# Antibody contacts along the sheet, helix and loops of a BrnT toxin

The surface covered here, on a bacterial BrnT family toxin, includes an exposed stretch of β-sheet, an acidic and a basic residue in an adjoining loop, and the C-terminal helix with its tail. The binder is an antibody Fv, whose heavy chain (HC) and light chain (LC) are each numbered sequentially.

Target sequence: MKLVWDTQKRNKNLQKHGLAFEDADQVFMRPTLEFLDDRFEYGEDRWIAIGMLGVQCVALVYTEQGEALRVISMRKATKEEQNAYEKAVLF

Starting Fv: VH: EVKLEESGGGLVQPGGSMKLSCVASGITFGNVLMSWVRQSPEKGLEWVAEIFTKTDNYATHYAASVKGRFTISRDDSKSSVYLQMNNLRPEDTGIYYCTTSDYYLRASPYWGQGTSLTVSS VL: DIVLTQSPASLAVSLGQRATISCRASESLGRGYRNNMNWFQQRPGQPPKLLIYAIKRLESGVPARFSGSGSGTDFSLNIHPMEEDDTAMYFCQQGISRPQTFGGGTKLEIK

Folding the sequences together gives this model.
Amino acid sequence: MKLVWDTQKRNKNLQKHGLAFEDADQVFMRPTLEFLDDRFEYGEDRWIAIGMLGVQCVALVYTEQGEALRVISMRKATKEEQNAYEKAVLF
Amino acid sequence: EVKLEESGGGLVQPGGSMKLSCVASGITFGNVLMSWVRQSPEKGLEWVAEIFTKTDNYATHYAASVKGRFTISRDDSKSSVYLQMNNLRPEDTGIYYCTTSDYYLRASPYWGQGTSLTVSS
Amino acid sequence: DIVLTQSPASLAVSLGQRATISCRASESLGRGYRNNMNWFQQRPGQPPKLLIYAIKRLESGVPARFSGSGSGTDFSLNIHPMEEDDTAMYFCQQGISRPQTFGGGTKLEIK
């Protein structure tokens, strides 16, 4: 799996959320709940992946860029997102 | 018990207009996405339009075949969703179902009984 | 748009036997973890009823004799054992790519 990102966004995300984009491959190595983020008109397809980083449930936003995934953000999942993950993946 | 009840269907001439209504009960209406799905013998089940919640600024999406002609709207105070259909064509004929949608699972757990629309001369 | 092709179009199965319905997407729905593939049952004169969500998860109140599986472009619904109440149309649906789309349906009946 090839991951790419904007360095400025990576640094801001780490500062804001305490999560490094370098760890996103660990999220994708475990089961995820993924869906298209169509709440907004982005001009590109943005995907949300709800998954696990260690014991923490996270929400990861990315786009597809050829065979690579461009990571846009990663944060702790909300309670609602964690409940959806558990319903779709664990139960 | 969740109930969705559609109304407003009927017979209409090509080029005419019709407004469908759907009233929901037994759910927290403001928290659910609402959709219209239609069914015909020729095309089967076909998603038509969806409207998101207030939290998502009531974002809407339309099937290409109806974009510019149909308008979905909702009134959370009345637990209702609407479909305004203008410039109707014979291919819009079918049974129109009001559905809920789960944002994360993209599944429709609740459906109304449907209201019939016939567009014919 | 993603086209979902169901096969067979019609299927007759003896009581107690296994029914298997296939759904194929016209292109890969992306990564194998994109899960929004669902199955619906529609009895005559009734609206569709959600059976399976997220490929294999049973909707509340759906009997365990229904099961779902698949990945990539190939998905299936399995009914075992077949019962009289299972005579219906069955539809697959994807909510992964916009717009969401439905399969053409499979008529299942008792042999």

Every structure and outcome below is a computer prediction from a model of the interface, and none has been measured. Each design is built on, and compared with, the best design so far.

## CDR-L1 and the LC framework

The first design carries LC Y53N, and predicted binding is much weaker. This framework tyrosine rests against the target's Lys87, whereas the asparagine version has no reliable modelled pose. An aromatic ring can cover the aliphatic part of a lysine better than a short amide can, but that contact hardly explains so large a loss.

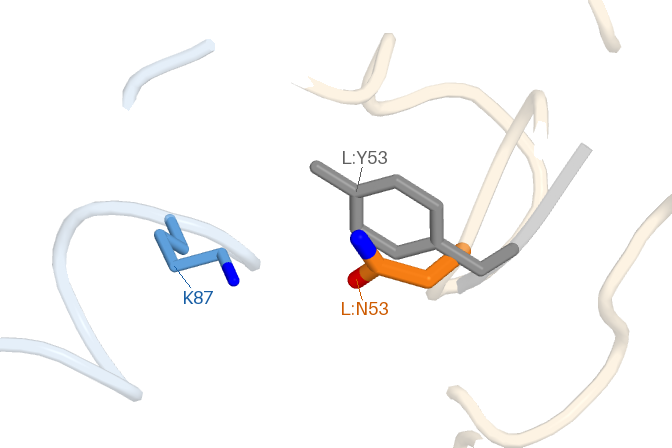
LC Y53N beside target Lys87, with the old side chain in gray, the new one in orange and target residues in blue. The close-ups each come from a single predicted structure, whose polar contacts are dashed; a bond that most other predictions lack is treated as absent in the text.

With LC R31K and R34K together, predicted affinity decreases. Both CDR-L1 arginines form salt bridges with the target's Glu34. LC Arg31 also lies against Phe28, while LC Arg34 pairs with Glu64, rests on Trp47 and hydrogen-bonds to Tyr62. The lysine design cannot be placed with confidence. Charge is conserved, so the flat, multiply hydrogen-bonding guanidinium group probably matters at one or both positions.

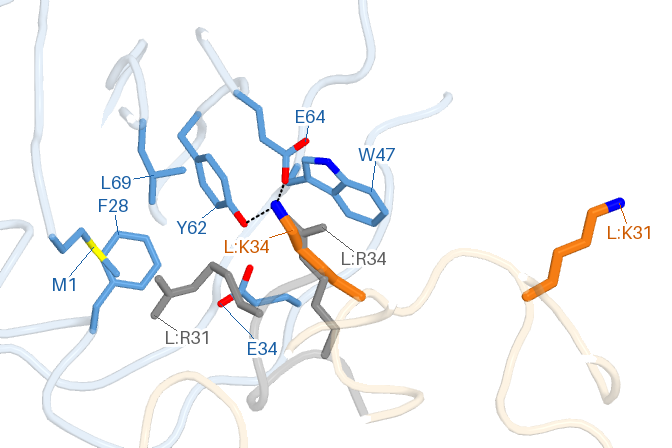
LC R31K and R34K with target Phe28, Glu34, Trp47, Tyr62 and Glu64.

LC Y33G is predicted to be helpful. The tyrosine leans on the target's Pro31, and the glycine instead makes a backbone-to-backbone hydrogen bond with Glu34. LC Arg31 also gains packing against Glu34 and Tyr62. Removing the ring may let the loop settle closer to the strand. This becomes the best design so far.

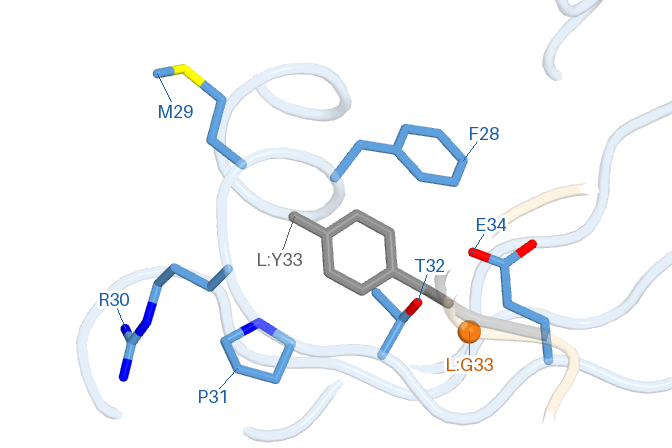
LC Y33G near target Pro31, Thr32 and Glu34.

Next comes LC R34N, for which predicted binding is weaker. The arginine's contacts with target Glu34, Glu64, Trp47 and Tyr62 disappear, and the asparagine sits by Ala88 and Val89, suggesting a shifted pose. LC Arg31 loses its salt bridge too. A short, neutral side chain apparently cannot anchor the loop to this acidic patch.

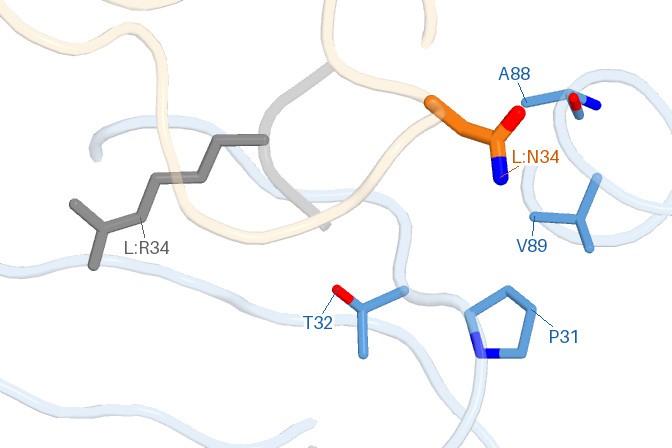
LC R34N near target Ala88 and Val89, with the previous binder superimposed on the new pose.

## The CDR3 loops and their neighbours

Combining HC L105F with LC I96V increases predicted affinity. In CDR-H3, the phenylalanine keeps the leucine's contacts with target Leu33, Lys87 and Ala88 and adds Ala84. In CDR-L3, valine sits on Trp47 just as isoleucine does. Fuller packing between strand and helix is a plausible reason, although neither substitution is tested alone. Both are carried forward.

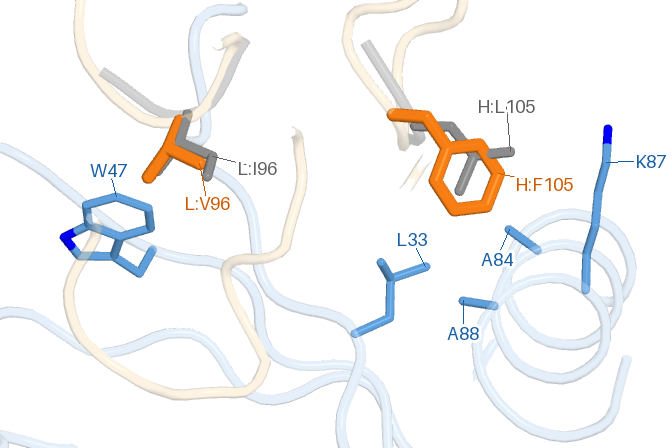
HC L105F and LC I96V with target Leu33, Trp47, Ala84, Lys87 and Ala88.

Predicted affinity falls sharply with LC V96M. Where valine packs against the target's Trp47, methionine only grazes Trp47 and Leu36. HC Tyr104 also loses Ile50, and HC Phe105 loses Lys87. Since isoleucine and valine both pack here, the site seems to prefer a compact, β-branched shape to a long, flexible one.

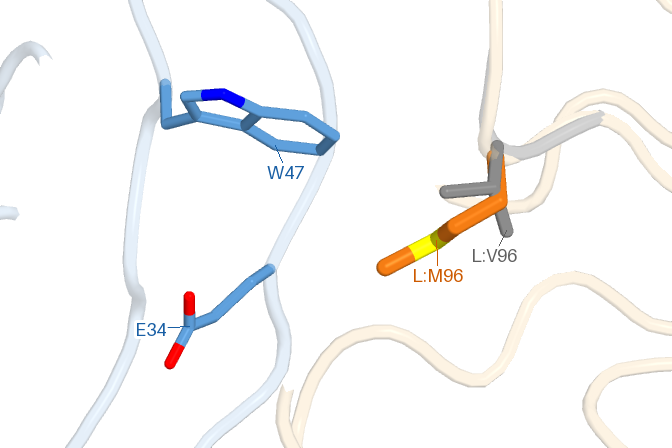
LC V96M beside target Glu34 and Trp47.

HC D56Q plus HC Y104H is predicted to be very harmful. Before the change, HC Asp56 touches the target's Arg39, and HC Tyr104 lies across Phe35, Ile50, Glu80, Glu81 and Ala84. No dependable pose emerges afterwards. A smaller, more polar histidine might fill the tyrosine's site poorly, but this design cannot separate the two substitutions.

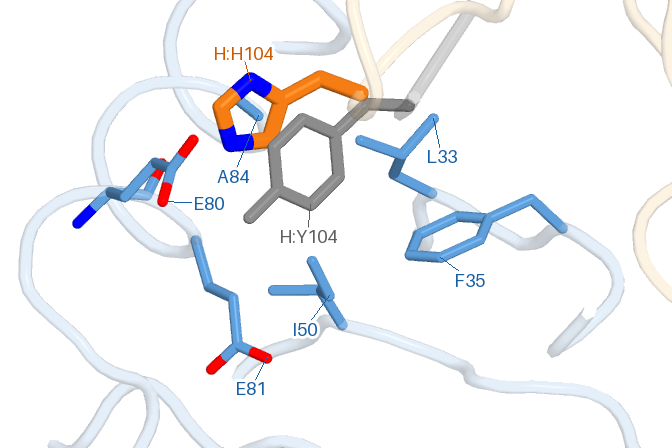
HC Y104H superimposed on the earlier design's pose, among target Phe35, Ile50, Glu80, Glu81 and Ala84.

For HC R106W, predicted binding is weaker. The arginine hydrogen-bonds to the backbone of target Leu36 and forms a salt bridge with Asp38. Tryptophan merely packs against Asp38, and HC Tyr104 loses its Ile50 contact. Bulk appears to be a poor replacement for charge and hydrogen bonding at this polar spot.

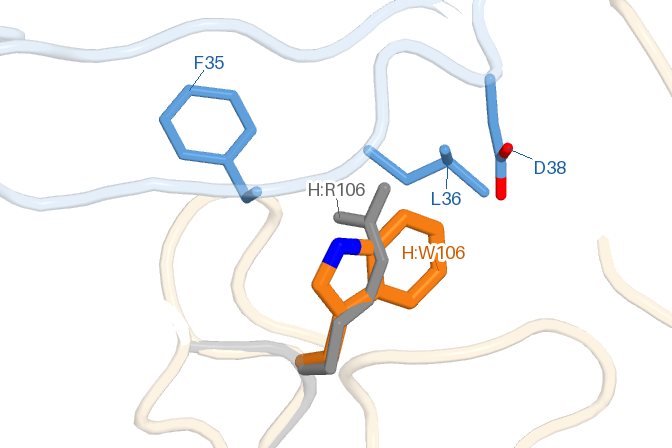
HC R106W near target Phe35, Leu36 and Asp38.

## Around the Glu34 strand and the helix

LC G33Y together with LC N35L gives a large decrease in predicted affinity. The restored tyrosine packs on target Pro31 and Thr32 and retains the backbone bond to Glu34, so that bond does not require glycine. LC Asn35 only brushes Leu33, while its replacement reaches Ala88. Meanwhile, HC Phe105 loses Lys87 and LC Arg31 loses its packing on Glu34. Either larger side chain could be displacing its neighbours.

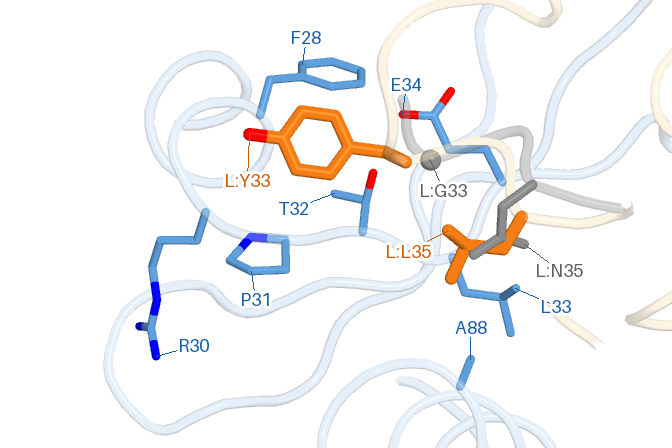
LC G33Y and N35L with target Pro31, Thr32, Leu33, Glu34 and Ala88.

When HC R106W is paired with LC G33K, predicted binding is far weaker. The original residues bond to the target's Leu36, Asp38 and Glu34, but the new complex is too uncertain to assign contacts. R106W alone costs less on the same background, which suggests that the lysine adds harm despite the nearby glutamate.

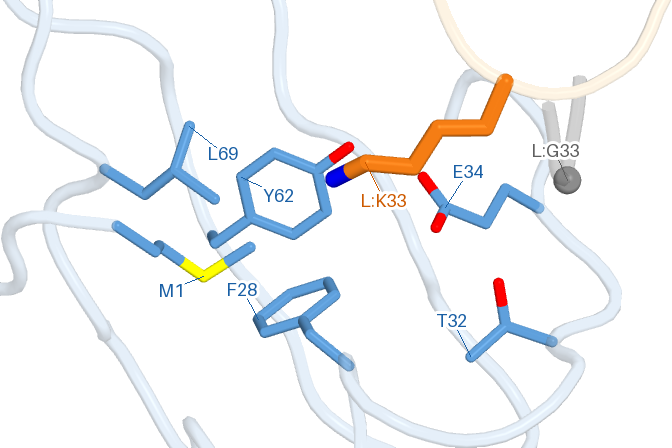
LC G33K near target Phe28, Thr32, Glu34 and Tyr62.

LC R34N returns, now alongside HC Phe105 and LC Val96, and is predicted to be strongly harmful. The arginine's network with target Glu34, Glu64, Trp47 and Tyr62 gives way to glancing contacts. LC Arg31 switches its salt bridge from Glu34 to Glu64, and LC Gly33 loses its backbone bond. Losses on both backgrounds suggest that LC Arg34 holds the whole loop in register.

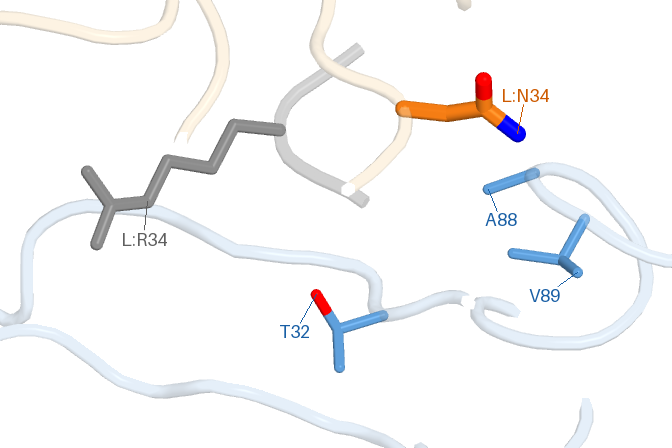
LC R34N near target Thr32, Ala88 and Val89, with the previous binder overlaid on the new pose.

With LC N36Q, predicted binding is stronger. This CDR-L1 asparagine scarcely reaches the target's Phe35, while glutamine hydrogen-bonds to the backbone of Glu34. The extra methylene probably brings the amide within range of the strand. The gain comes even though HC Tyr103 loses its hydrogen bond to Arg39, and this is now the best design so far.

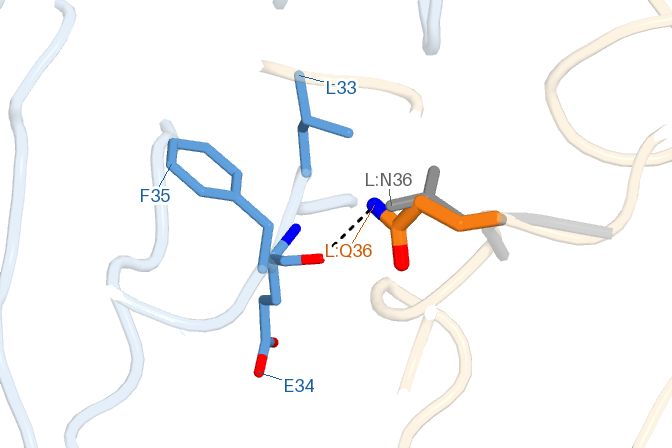
LC N36Q beside target Leu33, Glu34 and Phe35.

The design with HC Y104A and LC Y53D has much lower predicted affinity. HC Tyr104 spans the target's sheet and helix, from Phe35 to Ala84, whereas LC Tyr53 by now only skims Lys87. The model finds no convincing pose without them. Alanine would leave the broad site largely empty, but LC Y53N is also costly, so either substitution could be responsible.

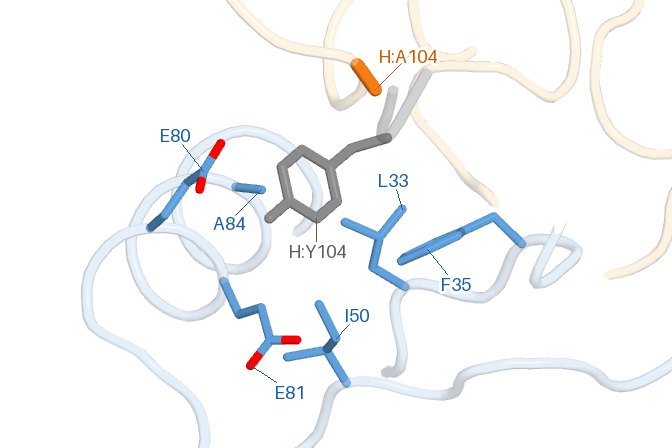
HC Y104A placed on the earlier design's pose, with target Phe35, Ile50, Glu80, Glu81 and Ala84.

Reverting two positions, with HC F105L and LC G33Y, makes predicted binding much weaker. Of the phenylalanine's partners, target Leu33, Ala84, Lys87 and Ala88, leucine keeps only Lys87. The tyrosine retains the backbone bond and packs on Pro31, Thr32 and Glu34, but LC Arg31 loses its packing on Phe28 and Glu34. A new salt bridge from HC Asp56 to Arg39 does not compensate. Both thinner packing and a crowded CDR-L1 may contribute.

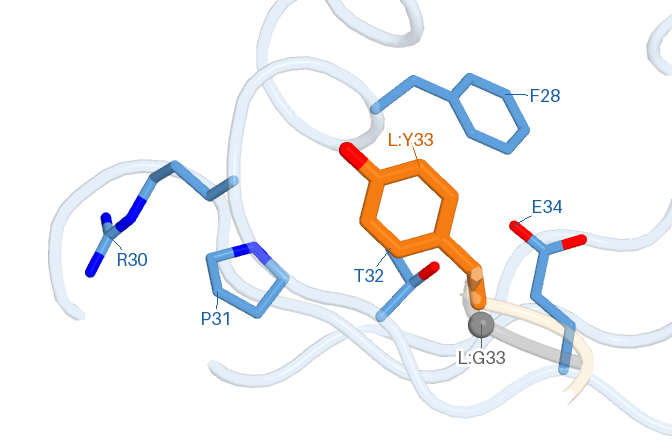
LC G33Y with target Phe28, Pro31, Thr32 and Glu34.

LC G33E on its own decreases predicted affinity. The glutamate keeps glycine's backbone bond and packs on target Thr32 and Glu34, but it puts a negative charge next to Glu34. LC Arg31 loses Phe28, and LC Arg57 loses a backbone bond to Val89. Repulsion may contribute, although the tyrosine and lysine designs suggest a more general lack of room.

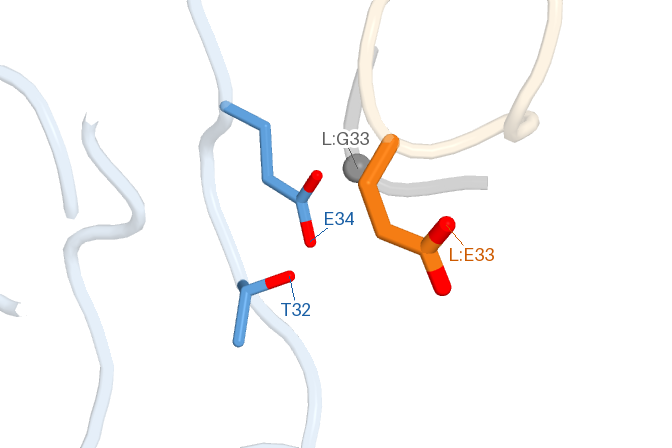
LC G33E next to target Thr32 and Glu34.

## The Asp38 loop, the helix and the tail

HC A59I with HC Y104F is predicted to be harmless, with no clear gain. In CDR-H2, isoleucine packs against the target's Arg39, which alanine hardly reaches. Phenylalanine keeps the tyrosine's contacts with Phe35, Glu80, Glu81 and Ala84, losing only Ile50. The ring therefore seems more important than the hydroxyl, unless the two substitutions offset each other. Neither is kept.

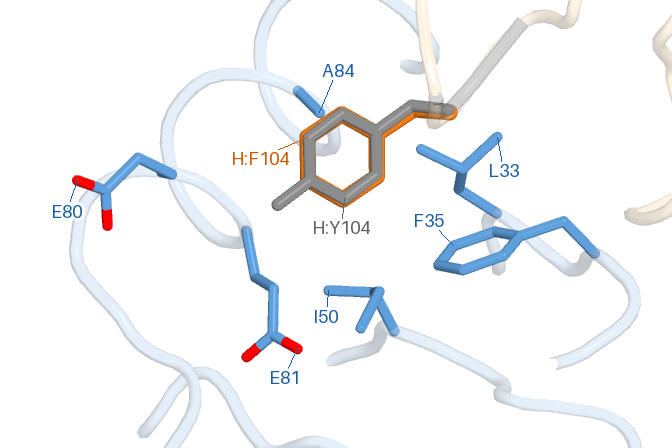
HC Y104F among target Phe35, Ile50, Glu80, Glu81 and Ala84.

Predicted affinity increases with HC F52K and LC R57K. HC Phe52 packs on target Asp38 and Arg39, whereas lysine forms a salt bridge with Asp38, a sensible pairing given that the acidic HC Glu50 is also close. In CDR-L2, the arginine bonds to the backbone of target Lys87, Ala88 and Val89 and touches Phe91. Its replacement packs on Ala88 and Phe91 and bonds to the Phe91 backbone. The new salt bridge is an appealing explanation, but the effects are not separated. Both substitutions join the best design so far.

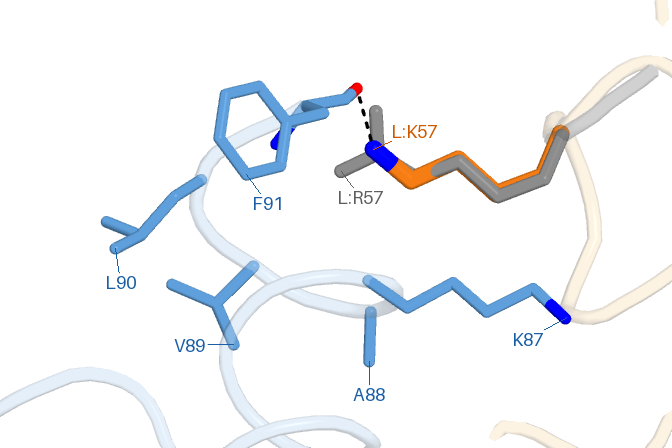
LC R57K beside target Lys87, Ala88, Val89 and Phe91.

HC D56Q alone leaves predicted binding essentially unchanged and is not adopted. Glutamine packs on the target's Arg39, which the aspartate only brushes, and LC Lys57 gains a backbone bond to Ala88. This tolerance points to Y104H as the likelier culprit in the earlier pair, although the background has changed since then.

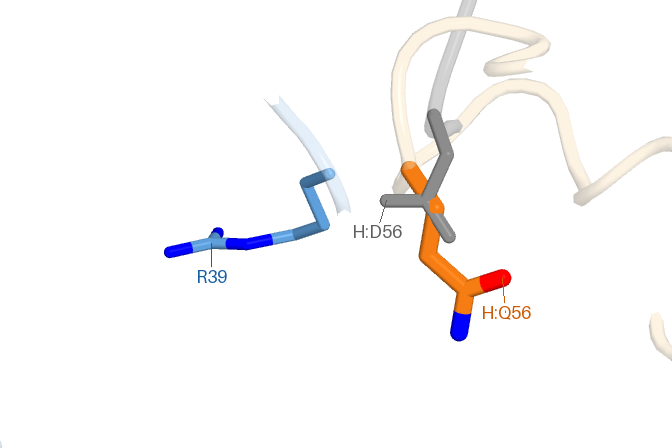
HC D56Q beside target Arg39.

## The whole interface

The best design overall carries HC F52K and L105F with LC Y33G, N36Q, I96V and R57K. Its predicted binding is far stronger than that of the starting Fv, and its interface is modelled with confidence.

Final Fv: VH: EVKLEESGGGLVQPGGSMKLSCVASGITFGNVLMSWVRQSPEKGLEWVAEIKTKTDNYATHYAASVKGRFTISRDDSKSSVYLQMNNLRPEDTGIYYCTTSDYYFRASPYWGQGTSLTVSS VL: DIVLTQSPASLAVSLGQRATISCRASESLGRGGRNQMNWFQQRPGQPPKLLIYAIKKLESGVPARFSGSGSGTDFSLNIHPMEEDDTAMYFCQQGVSRPQTFGGGTKLEIK

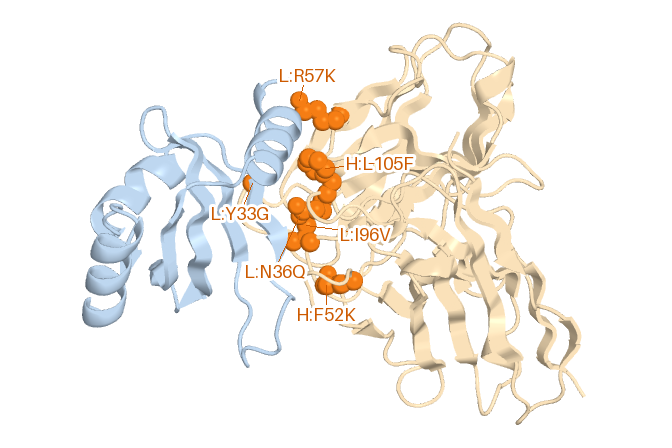
The final complex, with the target in pale blue, the binder in pale orange and side chains that differ from the start as orange spheres.

On the target's Glu34, Glu64, Trp47 and Tyr62, the predictions favor arginine at LC 34, supported by LC Arg31. Along the backbone of Glu34, they favor glycine at LC 33 and glutamine at LC 36. Between sheet and helix, the preferred designs place aromatic rings at HC 104 and 105, with tyrosine at LC 53 by Lys87 and a small β-branched residue at LC 96 on Trp47.

Around the target's Leu36 and Asp38, the predictions favor basic side chains: arginine at HC 106 and, on evidence from a paired substitution, lysine at HC 52. Its partner, LC Lys57, suits the target's tail, while the positions facing Arg39 seem more forgiving. The changes to avoid are shortening the CDR-L1 arginines, adding bulk or negative charge at LC 33, putting methionine at LC 96 or tryptophan at HC 106, and replacing LC Tyr53 or HC Tyr104 with smaller residues.